User: The target is the YjbR protein from Actinopolymorpha, with this sequence: MTAEAPPSDDRQREELIESARIALKSAGYRSHPRVGMAGKQYGIEIPYPSLPEISVVLRCDRWDGRWVFRQTGCRPVADADDLETLIAWVKELVEPPYGIQP

The starting binder is a nanobody: EVQLLESGGGLVQPGGSLRLSCAASGFTVDDYEMSWVRQAPGKGPEWVSGIPPGSDSTYYADSVKGRFTISRDNSKNTLYLQMNSLRAEDTAVYYCARTDENGYGIVRSYRGQGTLVTVSS

Predicted structure:
Amino acid sequence: MTAEAPPSDDRQREELIESARIALKSAGYRSHPRVGMAGKQYGIEIPYPSLPEISVVLRCDRWDGRWVFRQTGCRPVADADDLETLIAWVKELVEPPYGIQP
Amino acid sequence: EVQLLESGGGLVQPGGSLRLSCAASGFTVDDYEMSWVRQAPGKGPEWVSGIPPGSDSTYYADSVKGRFTISRDNSKNTLYLQMNSLRAEDTAVYYCARTDENGYGIVRSYRGQGTLVTVSS
């Protein structure tokens, strides 16, 4: 047993969101955290580059005992630490021919 | 109808300050997530800052942390962005935005026509 308590779910979620945002930025995709009414981060917002008034939000949730990114009401798109799968999903969503065009 | 009117932009020297305002109508700003987004000439939109509904928590893009402050005045139904220590790279059209999220994580933003901030020596 460690001498220190594990980080809370809220802190784990924040760290995973930060890691994902850094990876998305490095891959060339804009994103920013989504913050709920209690001031706690719950997900990532990813604007469509050519139609920035529309975005997709991925929640960072516990799912079957693991952290994942998923849209509300949907199955996970990636384990939260599987940044390659996350980036691939974002690429298919926002880039032509699959992305929203103005 | 949702309407947002940005004001307070102008020409300022590097190191200077400006306060942007966003007058909202057709909704109560405290009930929605509000944000500032900017678009520099020839570049894509960049999210700058946000404030959750019913909360004093604020959050910022790394590029503006420590220099910019978002706030709202519920008595005037108005959102503000205080911009200090301005730099040339802050030159952009600044937009106030209201963000709506549906039950599937699709977000639509409403924004005004913007106010131009030029930081030039």

How does it sit on the target?

Model: Every structure and binding outcome here is computed, not measured. Residues are numbered sequentially along each chain, without an antibody scheme.

CDR3 runs alongside a target strand, with binder Gly105, Val107 and Ser109 making backbone-to-backbone hydrogen bonds to target Val57, Ser55 and Glu53. Binder Glu33 in CDR1 and Glu101 in CDR3 form salt bridges with target Arg34. CDR2 rests against target Val35, Met37 and Gly39, while framework Pro45 and Trp47 meet target Arg30, Pro52 and His32. This design is the first reference, and any mutant that improves on the reference replaces it.

User: What's the binding outcome of Tyr104Thr/Ile106Val?

Model: A predicted reduction. In the reference CDR3, Tyr104 makes a backbone hydrogen bond to target Gln71, and Ile106 grazes the target strand. Both side chains shrink, and the mutant has no reliable modelled pose. Neither change can be blamed alone.

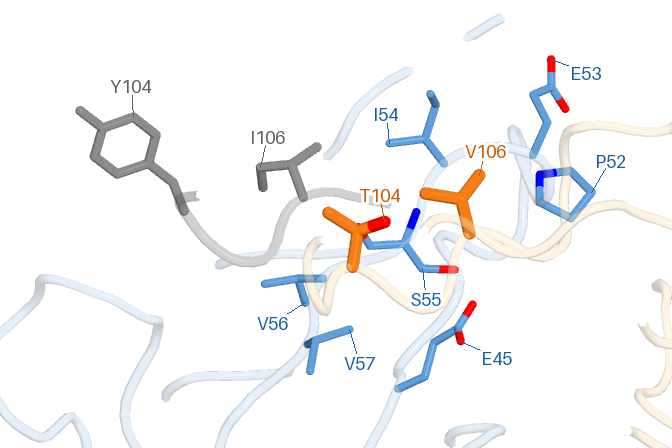
Tyr104Thr/Ile106Val is laid onto the reference pose near target Ile54, Ser55 and Val56, with old side chains gray, new ones orange and target residues blue. Throughout, dashed lines are the polar contacts of just the one model drawn; the description keeps to bonds found in a majority of the models.

User: Is Pro53Glu likely to be harmful to binding?

Model: No, it is predicted to be beneficial, and it carries forward. Binder Pro53 in CDR2 rests against target Met37, which the glutamate only brushes. The contacts don't explain the gain, though releasing proline's backbone constraint may let the loop settle better.

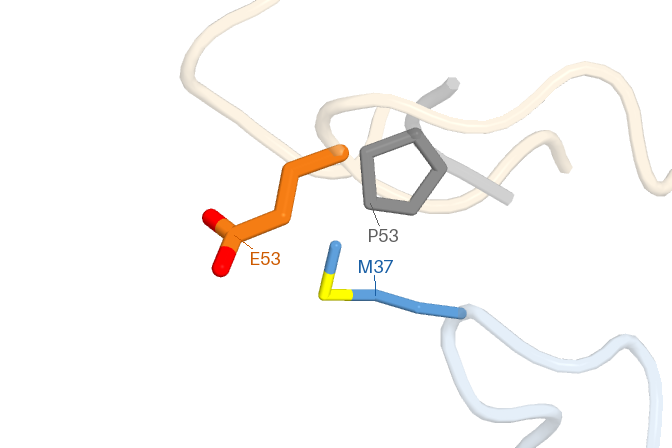
Pro53Glu is shown beside target Met37.

User: Any binding benefit from Gly54His?

Model: None. It's a predicted liability. Binder Gly54 has no consistent target contact, yet with histidine the complex cannot be placed reliably. This part of CDR2 may need glycine's flexibility or small size.

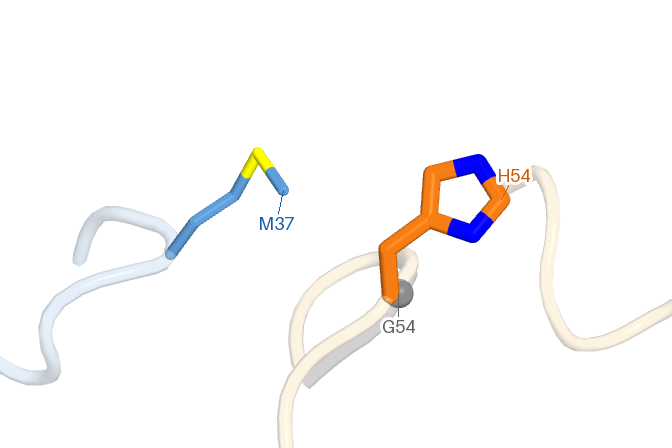
Gly54His is overlaid on the reference pose near target Met37.

User: Rate Glu33His: helps, hurts, or neutral?

Model: It helps greatly in the prediction and joins Pro53Glu in the reference. This CDR1 position trades its salt bridge with target Arg34 for packing against the same residue. Binder Tyr59 also gains contact with target Arg34, and binder Ser109 with target Glu53. A histidine ring can lie against arginine's flat guanidinium group, which may suit this spot better than a second negative charge alongside binder Glu101.

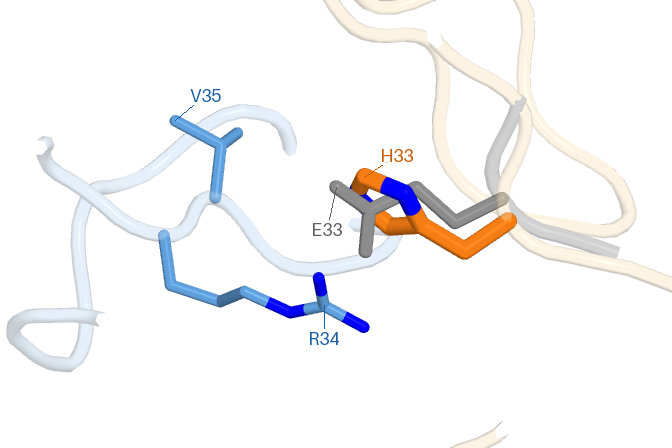
Glu33His is shown with target Arg34 and Val35.

User: Would Tyr59Phe help or hurt the interaction with the target?

Model: It is predicted to hurt badly. Binder Tyr59 in CDR2 lies across target Pro33, Arg34 and Val35. Phenylalanine removes only the hydroxyl, yet no dependable pose remains. That suggests the hydroxyl matters, although the reference contacts show no hydrogen bond to explain why.

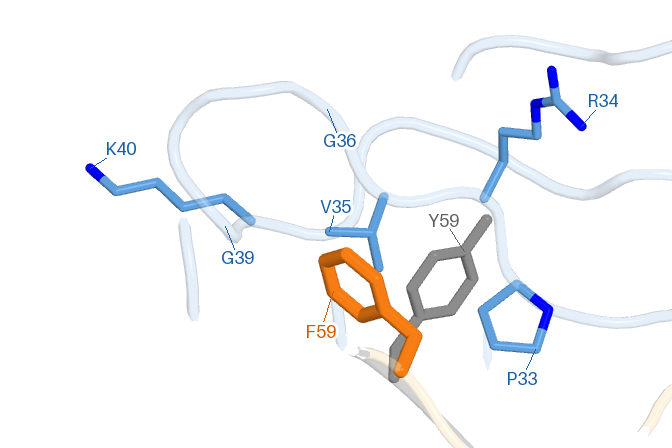
Tyr59Phe is laid onto the reference pose beside target Pro33, Arg34 and Val35.

User: What's the binding outcome of Ser57His?

Model: No meaningful shift is predicted, so serine stays. Binder Ser57 in CDR2 hydrogen-bonds to the backbone of target Gly39, whereas histidine leans on target Ala38 and Gly39. The new packing may roughly repay the lost bond.

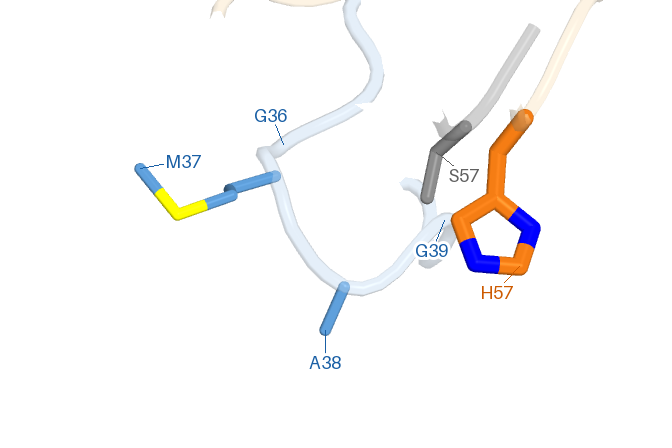
Ser57His is shown by the target loop from Gly36 to Gly39.

User: Is His33Trp likely to be harmful to binding?

Model: Yes, it is expected to be very harmful. Binder His33 fits against target Arg34, but with tryptophan there is no trustworthy pose. The double ring is probably too large for the space.

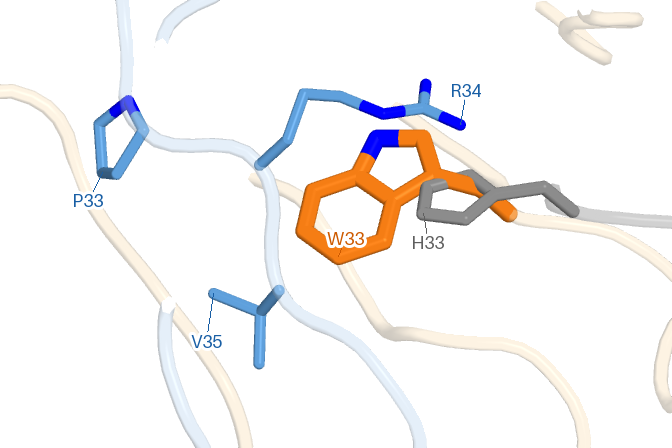
His33Trp is shown with target Pro33, Arg34 and Val35.

User: Any binding benefit from His33Tyr?

Model: None. It's a large predicted liability. Tyrosine still lies against target Arg34, but binder Tyr59 loses its contact with that arginine and gains a hydrogen bond to target Gln41. Binder Glu101 also loses its packing against target Val57. The larger ring seems to keep its own contact at its neighbours' expense.

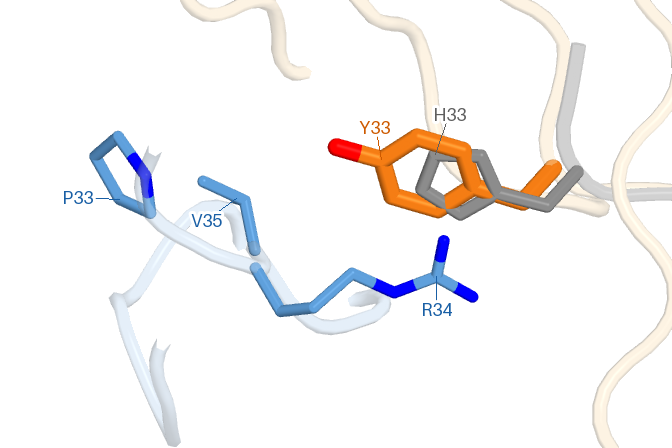
His33Tyr is shown with target Pro33, Arg34 and Val35.

User: Rate Glu101Trp/Arg108Val: helps, hurts, or neutral?

Model: It hurts predicted binding severely. In CDR3, Glu101 forms a salt bridge with target Arg34, hydrogen-bonds to target Tyr42 and touches target Val57, while Arg108 rests on target Ile54. The mutant has no reliable pose. Replacing a paired charge with a bulky ring is a plausible cause, but the shortened side chain at binder position 108 could also contribute.

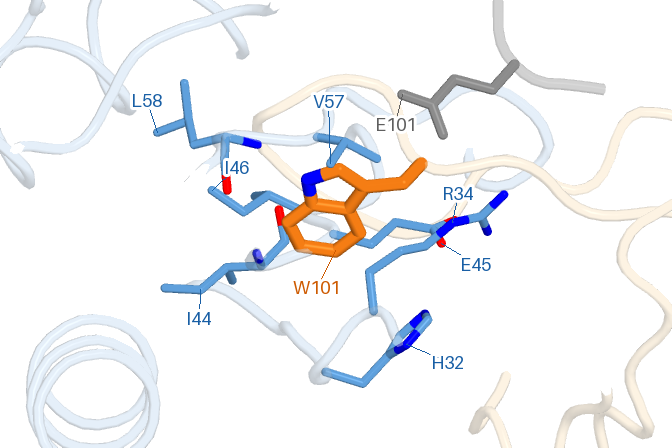
Glu101Trp is overlaid on the reference pose near target Arg34, Glu45 and Val57.

User: Would Gly105Leu help or hurt the interaction?

Model: Hurt, and by a wide predicted margin. Binder Gly105 pairs its backbone with that of target Val57, and leucine leaves no convincing pose. A side chain here may obstruct the close approach of CDR3 to the strand.

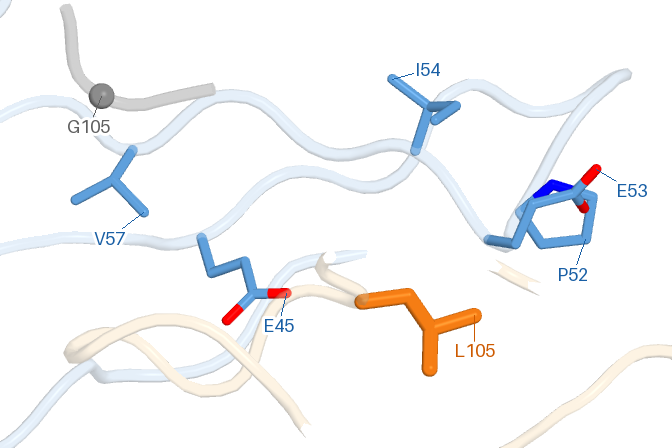
Gly105Leu is laid onto the reference pose with target Glu45, Ile54 and Val57.

User: What's the binding outcome of Gly105Asn?

Model: A large predicted reduction. The glycine's backbone bond to target Val57 again gives way to an uncertain pose. Since polar asparagine and nonpolar leucine both fare poorly, the position probably depends on glycine's size or the backbone angles it allows.

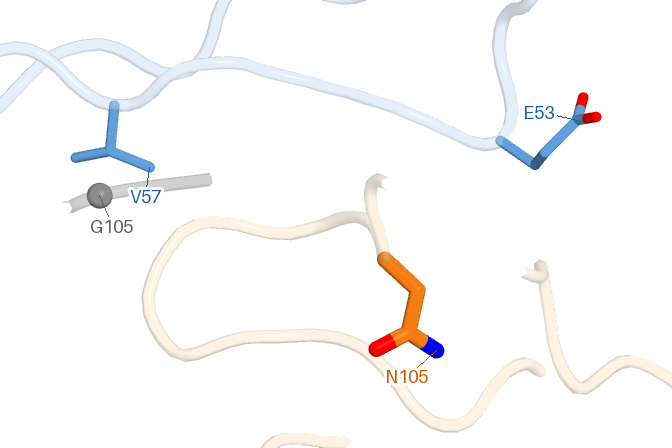
Gly105Asn is laid onto the reference pose with target Glu53 and Val57.

User: Is Gly103Ala likely to be harmful to binding?

Model: No, the prediction is a benefit, and Ala103 enters the reference. Either residue only skims target Thr72, and the contact differences lie elsewhere. Binder Glu53 now packs against target Met37, binder Thr99 gains a backbone hydrogen bond to target Arg34, and binder Glu101 packs against target Tyr42, although binder Ser57 loses its bond to target Gly39. Alanine is less flexible than glycine and may steady CDR3 in a useful shape.

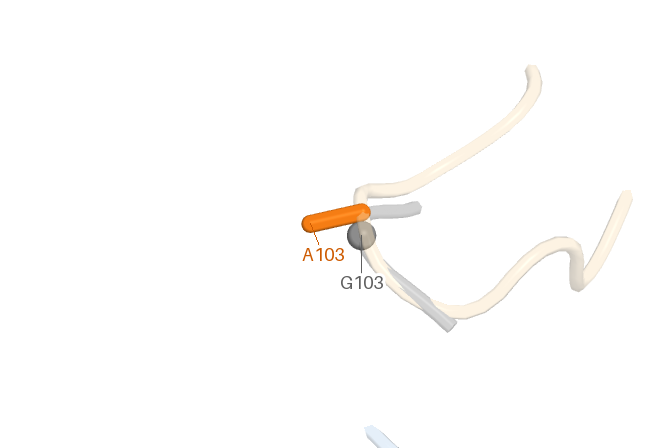
Gly103Ala is shown with no target residue near enough to draw.

User: Any binding benefit from Ile106Leu?

Model: None. Computed binding falls. Binder Ile106 sits against target Val56, whereas leucine meets target Ile54. The new backbone bond from binder Thr99 to target Arg34 disappears, as does the packing of binder Glu101 against target Tyr42. The two side chains are equal in size, so where they branch appears to matter, and isoleucine's branching generally suits extended strands.

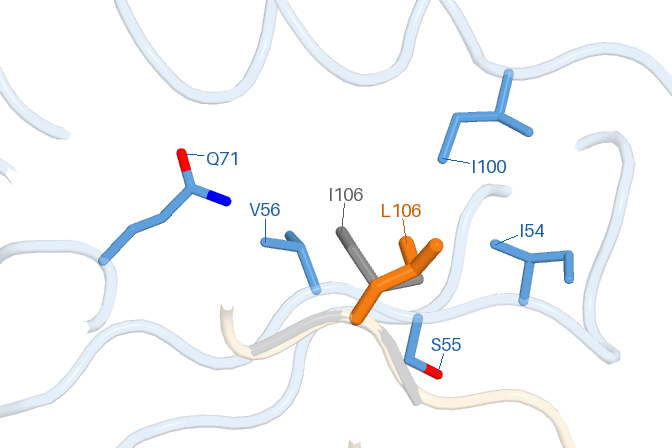
Ile106Leu is shown with target Ile54, Ser55, Val56 and Gln71.

User: Rate Ser109Tyr: helps, hurts, or neutral?

Model: It hurts heavily in the prediction. Binder Ser109 nestles against target Glu53 and pairs with its backbone. With tyrosine the binder cannot be placed with confidence, perhaps because the ring crowds this end of the CDR3 pairing.

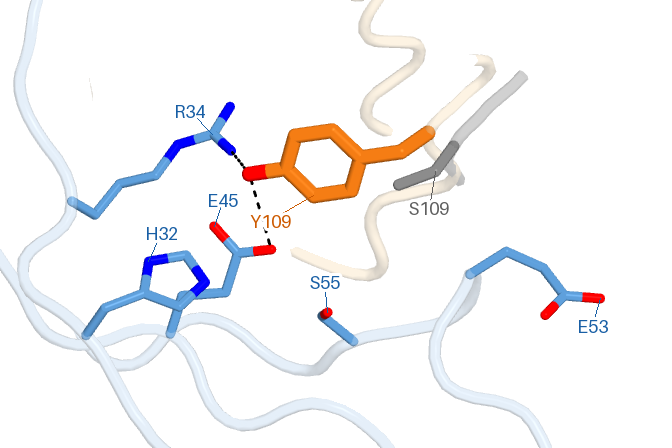
Ser109Tyr is shown with target His32, Glu45, Glu53 and Ser55.

User: Would Ser55Thr help or hurt the interaction?

Model: Neither, really, as modelled, so the reference keeps serine. Binder Ser55 in CDR2 touches target Met37 and hydrogen-bonds to its backbone. Threonine retains only the packing, so either the bond contributes little or the added methyl makes up for it.

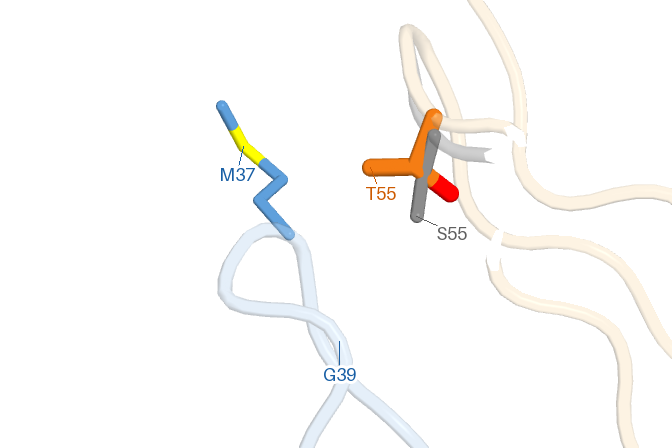
Ser55Thr is shown beside target Met37 and Gly39.

User: What's the binding outcome of His33Glu?

Model: A large predicted reduction. Restoring the starting glutamate restores its salt bridge with target Arg34, but that arginine loses its packing with binder Tyr59 and its hydrogen bonds with binder Thr99. This suggests that the whole arrangement around the arginine matters more than one extra charge pair.

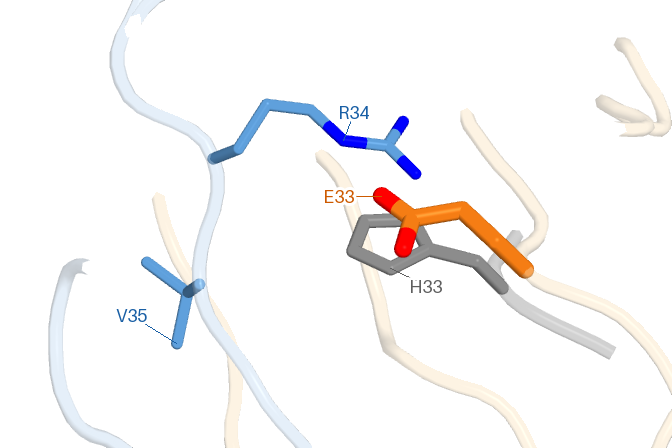
His33Glu is shown with target Arg34 and Val35.

User: Is Thr99Gln/Val107Ile likely to be harmful to binding?

Model: No, it is expected to be beneficial, and both CDR3 changes carry forward. Binder Thr99 hydrogen-bonds to target Arg34. The longer glutamine gives up the backbone bond but reaches both target Arg34 and Glu45 with hydrogen bonds. Binder Ile107 keeps valine's packing against target Glu45 and backbone pairing with target Ser55, and adds contact with target Val57.

Elsewhere, binder His33 gains a hydrogen bond to target Arg34, while binder Glu101 stops packing against target Tyr42 and Val57. Extra reach may help at both positions, but neither change can take the credit alone.

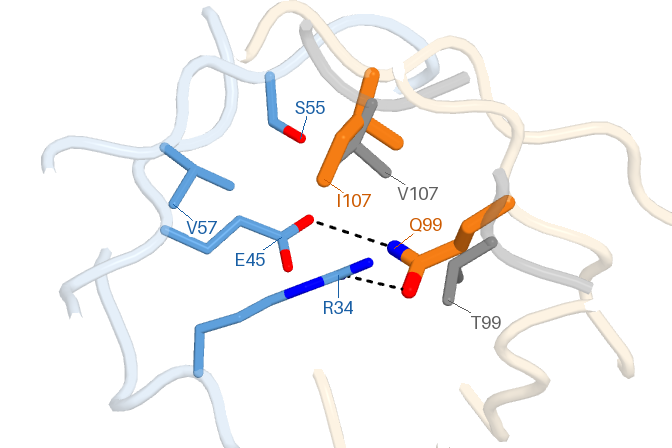
Thr99Gln/Val107Ile is shown with target Arg34, Glu45, Ser55 and Val57.

User: Any binding benefit from His33Trp on this reference?

Model: None. It is again a severe predicted liability. Binder His33 now both packs against and hydrogen-bonds to target Arg34, and tryptophan yields no dependable pose. The same result in a different background supports the idea of a size limit.

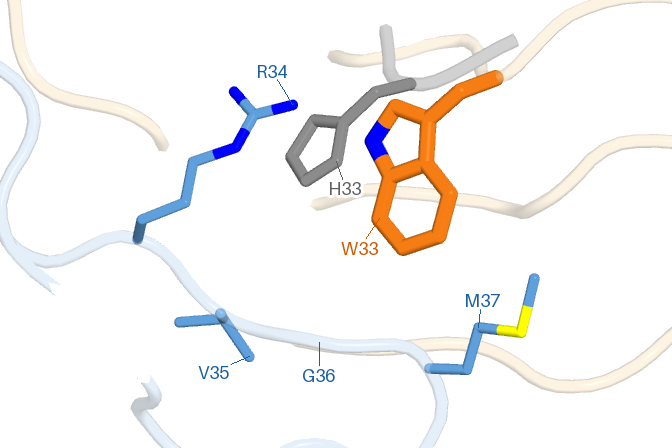
His33Trp is shown with target Arg34, Val35, Gly36 and Met37.

User: Which design comes out best overall?

Model: The one carrying Glu33His/Pro53Glu/Thr99Gln/Gly103Ala/Val107Ile. Its predicted binding is far better than the starting design's, and its interface is modelled with confidence.

Its sequence is: EVQLLESGGGLVQPGGSLRLSCAASGFTVDDYHMSWVRQAPGKGPEWVSGIPEGSDSTYYADSVKGRFTISRDNSKNTLYLQMNSLRAEDTAVYYCARQDENAYGIIRSYRGQGTLVTVSS

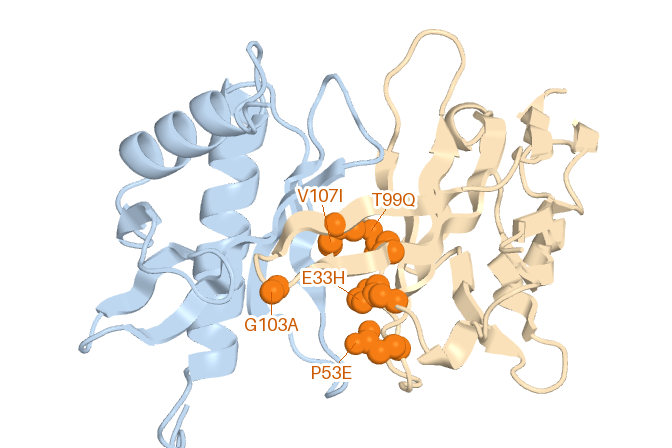
The whole final complex is shown with the target pale blue, the binder pale orange and side chains that differ from the start as orange spheres.

User: What does this target want from a binder?

Model: The predictions favor a close-fitting group around target Arg34: a compact histidine at binder position 33, tyrosine with its hydroxyl at 59, a hydrogen-bonding glutamine at 99 and a salt-bridging glutamate at 101. They also favor a CDR3 that pairs with the target backbone from Glu53 to Val57, using glycine at 105, isoleucines at 106 and 107, and a small serine at 109. The evidence for binder positions 99, 101 and 107, like that for keeping Tyr104 and Arg108, comes only from paired changes.

At the binder's edges, Glu53 and Ala103 are favored, possibly through loop shape, and Gly54 is preferred to histidine. Positions 55 and 57 tolerate threonine and histidine respectively. Binder Asp62 lies near the like-charged target Glu18, but no mutant tests whether that matters.

The predictions argue against larger rings or glutamate at binder position 33, removing the hydroxyl at 59, adding a side chain at 105, leucine at 106 and bulk at 109.